# Reading a nanobody interface on a UPF0235 protein

The target is CL902_11025, a UPF0235 family protein from Chloroflexota. Its binding site combines β-strands, adjoining loops and a largely hydrophobic helix face.

Target sequence: METQNGKPAESNSTLKIRVQPRASRNQVDGFEEDTLRLRVTAPPTEGKANAGVIALLARTLGISKSRIEIIRGHNSRDKIVSIRALTAPEVLSRIEATGID

Starting nanobody (VHH) sequence: QVQLVESGGGLVQAGGSLRLSCAASGRLYSIGNMGWYRQAPGKQRELVAAINSGGSTNYGDFVKGRFTISRGNAKNTVYLQMNSLSVEDTAVYYCAAVLAFFIFPGSPNEEEFDYWGQGTQVTVSS

Here is the predicted structure of the unmutated complex.
């Protein structure tokens, strides 16, 4: 019986983040109030910090960069990120697995 | 990770009132939208009331002004004041929440609530 797991419609997540550029390392710092805090080594010059954010999140979540898009705040430390095909509990679980308390 | 604990359910005579409470706890995450749903035996779960972090509310059609959702000052607590209860309100009432750092560009709906409590029974007798 092969079923597909042809699955139900994928659930996406939209996540608030705050980014510290020019940090000594790329790191997910944890949650503060309504925002996930990240550090990236890239400078705040647009494009570089945003690419660093996407790369960090892709690595942290174990998904391809193409599933991650900054949808608001391209020029701001406060950004909104879309994550395709992971639910909010899945995103939270994967972030917590990296040792965030 | 996030736990929702309901309280305030119980037995009440028709025409009476109850106040339900729900508190979010566990890892200290900010809570965004919260709401109440109910399910009677053999029926589908249905929206009773929801409230967003800005205080805007949404009610199920059957509420007809009898219930009021409100939010505690810390925003990790939600209440449901239930007045003019009838036998048809007998159900298990569930608290629901979504974390503040996850949002959708639009109004929340049931599918966007990620965390659910175990429920509290409300029984209305005639």

Residues are numbered sequentially along each chain, without an antibody numbering scheme. All structures and changes in binding described here are computed predictions, with no measurement to confirm them. Each variant makes one mutation in the best nanobody so far, called the template, and is compared with it.

## The CDR3 and CDR1 loops

What does Phe102Tyr do to a CDR3 ring that rests against target Ser13, Leu15, Ala88 and Val91? Predicted affinity decreases, so Phe102 stays. The variant cannot be placed reliably on the target, but a plausible explanation is that the added hydroxyl gives up water in a mostly nonpolar pocket without finding a partner.

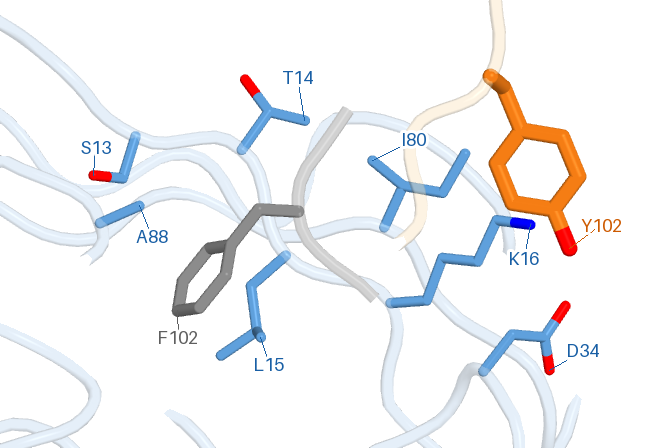
Phe102Tyr laid onto the earlier pose near target Ser13, Leu15 and Ala88, with the old side chain gray, the new one orange and target residues blue. Throughout, dashed lines are the polar contacts of just the one model drawn; the description keeps to bonds found in a majority of the models.

Does Leu28Gly matter, given that this CDR1 leucine has no lasting contact with the target? The variant is predicted to bind better and becomes the template. The glycine has no steady contact either, but binder Phe101 now reaches target Leu92. The effect is probably indirect, with a smaller residue letting the loops settle differently.

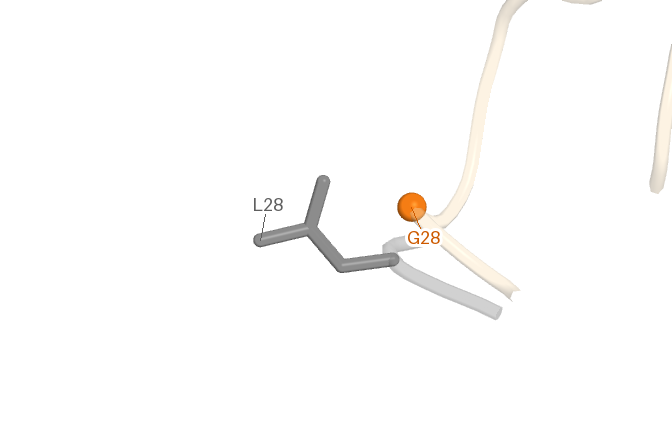
Leu28Gly, with no target residue near enough to show.

What follows from Tyr115Phe, which removes the hydroxyl from a CDR3 ring lying against target Pro89? Predicted affinity decreases sharply, and the tyrosine is kept. No dependable pose emerges to explain the loss. The hydroxyl may help position the loop, or may suit a partly exposed location.

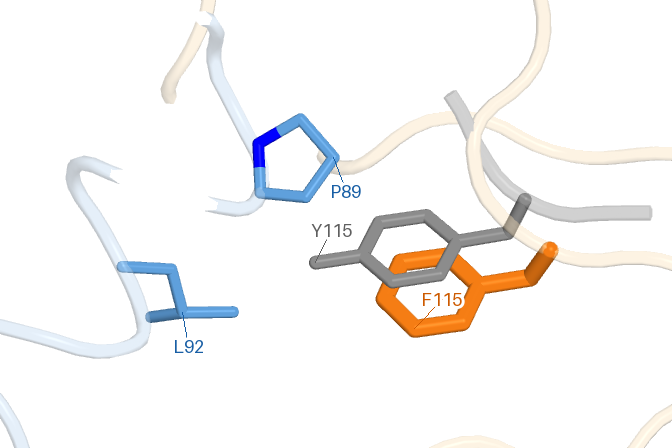
Tyr115Phe beside target Pro89 and Leu92.

## Where CDR3 meets the target's strand

Binder Phe101 touches target Leu15, Phe31, Asp34, Thr35 and Leu92, and forms a backbone-to-backbone hydrogen bond with target Lys16. How does Phe101His fare? It is predicted to bind far worse and is set aside. Its placement is uncertain, though a polar imidazole may be costly to bury among these hydrophobic neighbours.

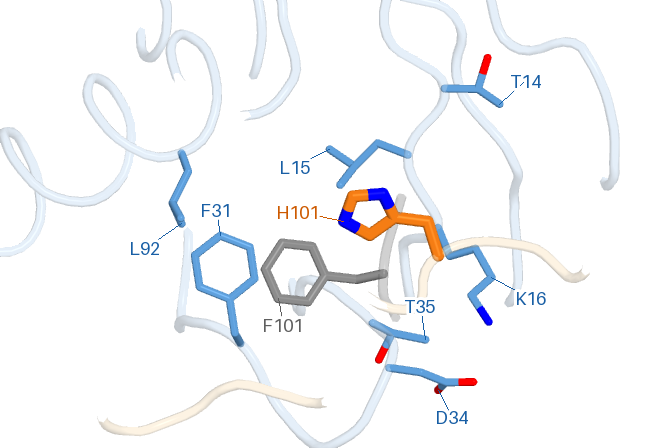
Phe101His laid onto the earlier pose, among target Leu15, Lys16, Phe31, Asp34 and Leu92.

And Phe101Ala, which cuts that same ring back to a methyl group? Predicted affinity increases, making this the new template. Ala101 keeps the bond to target Lys16 and still touches target Phe31 and Asp34. Binder Phe102 gains target Phe31 while losing Ser13, and binder Phe104 reaches target Thr14 and Ile71. Binder Arg27 loses its salt bridge to target Glu96, and binder Ser30 a hydrogen bond to the target's Glu33 backbone.

Taken together, these variants suggest that position 101 needs no ring. A small nonpolar residue may let its neighbours pack closer without burying polar atoms.

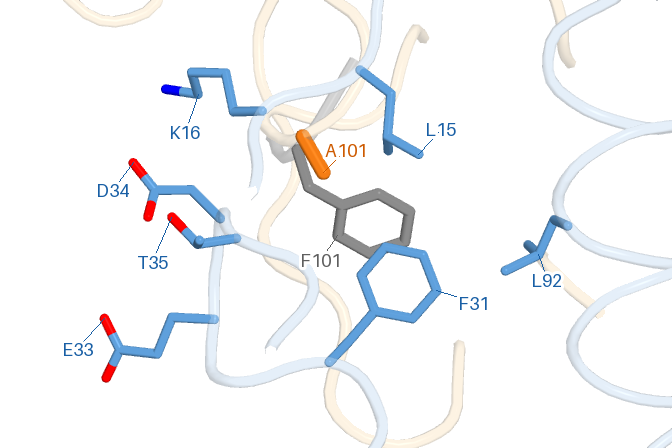
Phe101Ala among target Leu15, Lys16, Phe31, Asp34 and Thr35.

## The helix face and the flanking loops

In CDR3, Asp114 lies against target Pro89. What happens with Asp114Ala? The variant is predicted to bind far better, and the mutation is carried forward. Ala114 still touches the proline, but the pose shifts. Binder Gly28 gains a backbone hydrogen bond with target Glu33, while binder Leu99 and Ala101 reach target Phe31 and Thr35, respectively. Binder Gln1 loses its hydrogen bond to target Pro89, and binder Tyr29 lets go of target Leu92 and Glu96.

The likely benefit is the removal of a carboxylate from a nonpolar surface, where shedding water is expensive.

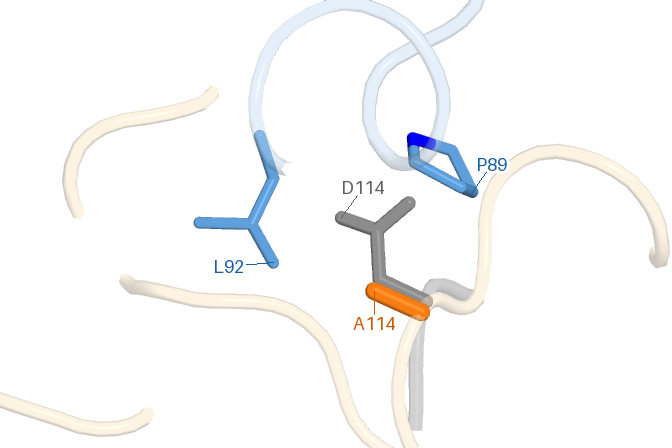
Asp114Ala near target Pro89 and Leu92, with the old binder laid onto the new pose.

What does Asn109Arg bring to a CDR3 position with no steady target contact? Predicted affinity is about the same, so the template stands. The arginine hydrogen bonds to target Ser11 and the backbone of target Glu10. Such bonds may merely replace those already made with water.

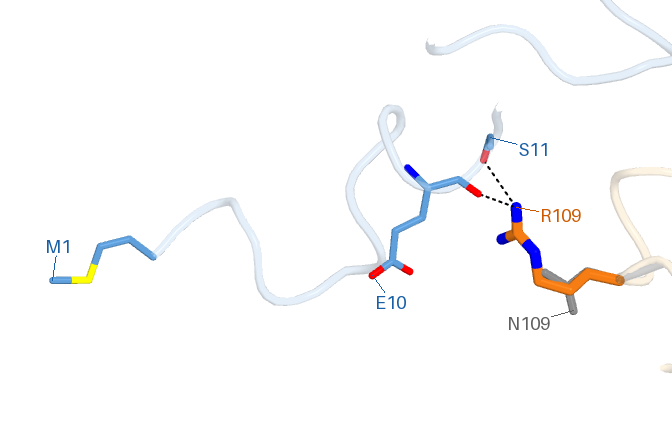
Asn109Arg near target Met1, Glu10 and Ser11.

Binder Gly28 now pairs its backbone with that of target Glu33. How does Gly28Ser compare? It is predicted to bind about equally well, and glycine remains. The serine only grazes target Glu33, while binder Ser30 gains contact with target Asp34, perhaps an even trade.

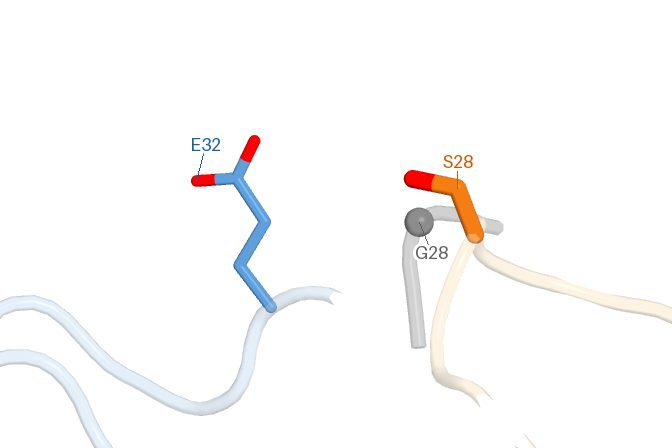
Gly28Ser next to target Glu32.

What if Ala114Gln lengthens the side chain resting on target Pro89? Predicted affinity hardly moves, and alanine is retained. The glutamine contacts target Ala88, Pro89 and Leu92 and hydrogen bonds to the Ala88 backbone. Since both neutral residues serve, the earlier gain probably owes more to losing the charge than to shrinking the side chain.

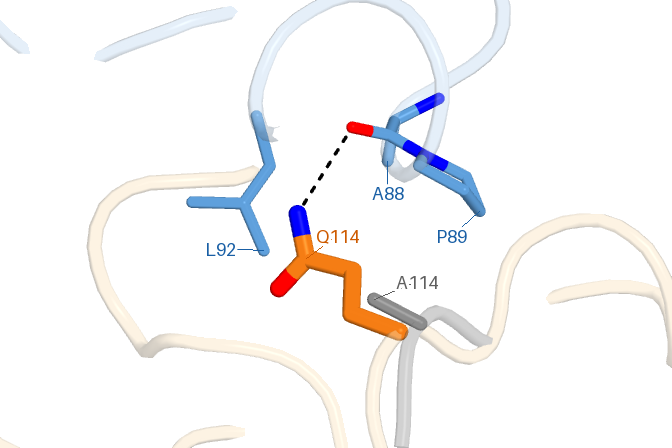
Ala114Gln against target Ala88, Pro89 and Leu92.

## The rim and beyond

Binder Glu111 only brushes target Thr87 and Pro89. What is the effect of Glu111Gly? Predicted binding is essentially unchanged, as is the template. Glycine makes the same faint contacts, suggesting that this glutamate stays mostly in water, where its charge costs little.

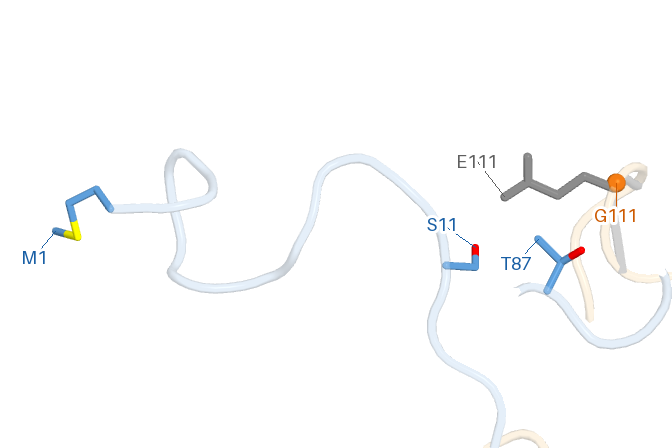
Glu111Gly near target Met1, Ser11 and Thr87.

How about Asn52Ser, at a CDR2 position lacking any persistent target contact? The variant is predicted to bind much like the template and is not adopted. Serine also stays clear of the target, which probably explains the tie.

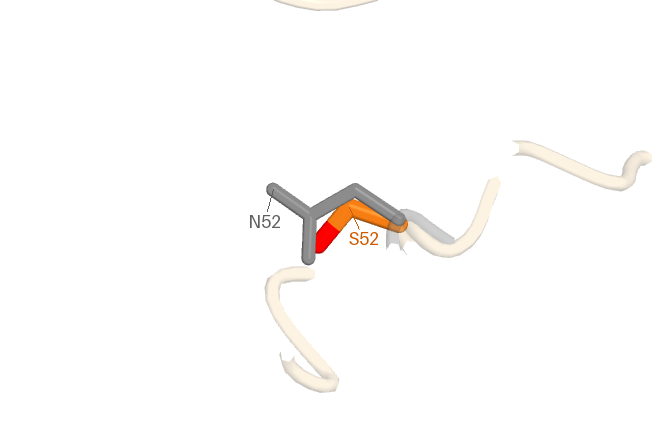
Asn52Ser, with no target residue within drawing range.

Does Phe113Trp, enlarging a CDR3 ring that skims target Pro89, make a difference? Predicted affinity holds level, and Phe113 stays. Tryptophan also just skims the proline, so its extra surface apparently goes unused.

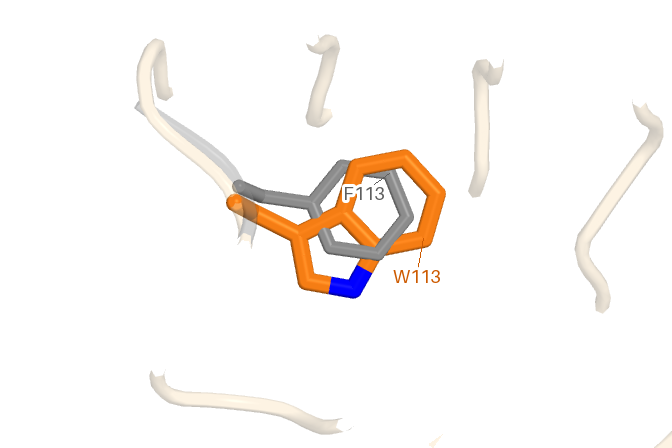
Phe113Trp, with no target residue close enough to appear.

## CDR1 beside the target's acidic turn

Binder Ser30 leans on target Glu33, and their backbones share a hydrogen bond. What comes of Ser30Asp? There is little change in predicted affinity, so serine is kept. Both interactions survive, presumably because a backbone bond depends little on the side chain and the new charge can remain solvated.

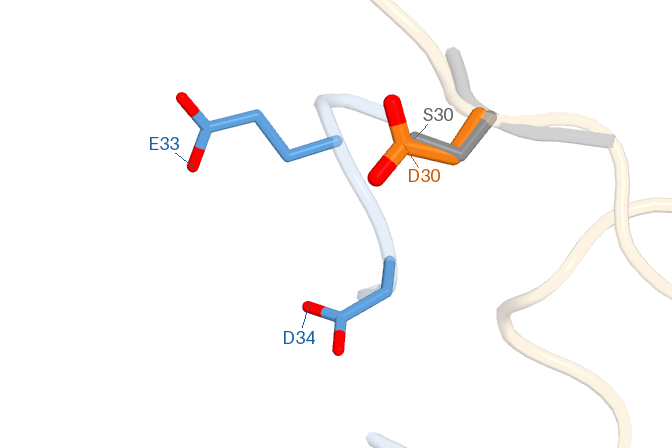
Ser30Asp beside target Glu33 and Asp34.

What about Tyr29His, at a binder ring that sits against target Phe31? The two designs are predicted to bind similarly, and Tyr29 remains. Histidine makes only glancing contact with target Phe31 and Glu33, while binder Ser30 picks up target Asp34. The tyrosine's packing thus seems modest or replaceable.

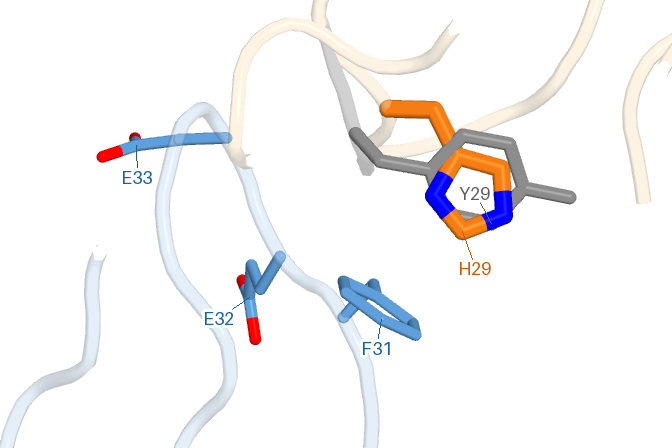
Tyr29His near target Phe31, Glu32 and Glu33.

## CDR3 from helix to strand

Binder Glu112 lightly touches target Asn12, Ala88 and Pro89. Does shortening it with Glu112Asp matter? Predicted affinity stays about where it is, leaving the template in place. Aspartate brushes target Thr87, Ala88 and Pro89, and an equal charge held so loosely probably changes little.

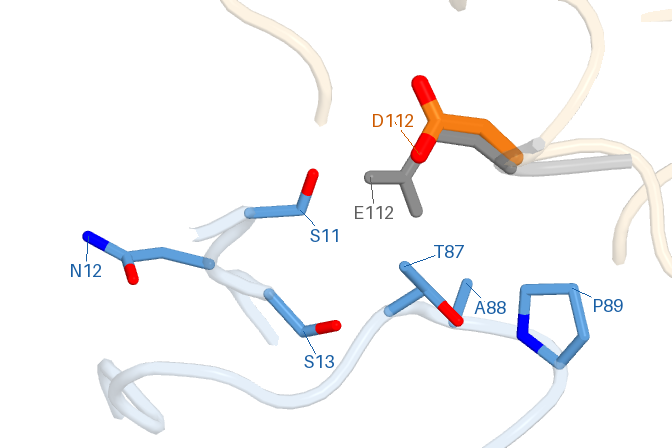
Glu112Asp near target Asn12, Thr87, Ala88 and Pro89.

Binder Ile103 pairs its backbone with target Thr14 and nestles against target Thr14, Lys16 and Ile80. What happens when Ile103Leu moves the side chain's branch point? Predicted binding is comparable, and isoleucine stays. Leucine preserves all these interactions, suggesting that either aliphatic shape fits.

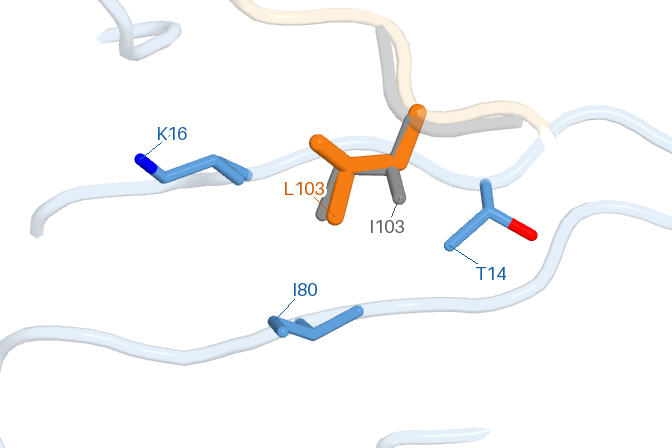
Ile103Leu against target Thr14, Lys16 and Ile80.

## The interface as a whole

The best design carries Leu28Gly/Phe101Ala/Asp114Ala and is predicted to bind far better than the starting nanobody, with a confidently modelled interface.

Final sequence: QVQLVESGGGLVQAGGSLRLSCAASGRGYSIGNMGWYRQAPGKQRELVAAINSGGSTNYGDFVKGRFTISRGNAKNTVYLQMNSLSVEDTAVYYCAAVLAAFIFPGSPNEEEFAYWGQGTQVTVSS

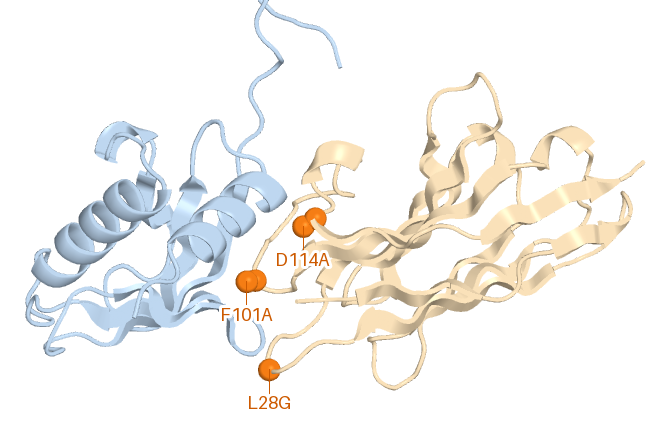
The final complex, with the target pale blue, the binder pale orange and side chains that differ from the start as orange spheres.

The predictions favor a binder anchored by backbone hydrogen bonds: CDR3 positions 101 and 103 pair with target Lys16 and Thr14, and CDR1 positions 28 and 30 with target Glu33. Around these they favor a small residue at 28, alanine at 101, phenylalanine at 102 against target Leu15, Phe31, Ala88 and Val91, and isoleucine or leucine at 103. On the helix, they favor a neutral residue at binder position 114 over target Pro89, and tyrosine at 115 against target Leu92.

Extra hydrogen bonds or bulk at the rim bring no clear predicted gain. The binder residues the predictions argue against are leucine at 28, a ring at 101 (especially histidine), tyrosine at 102, aspartate at 114 and phenylalanine at 115.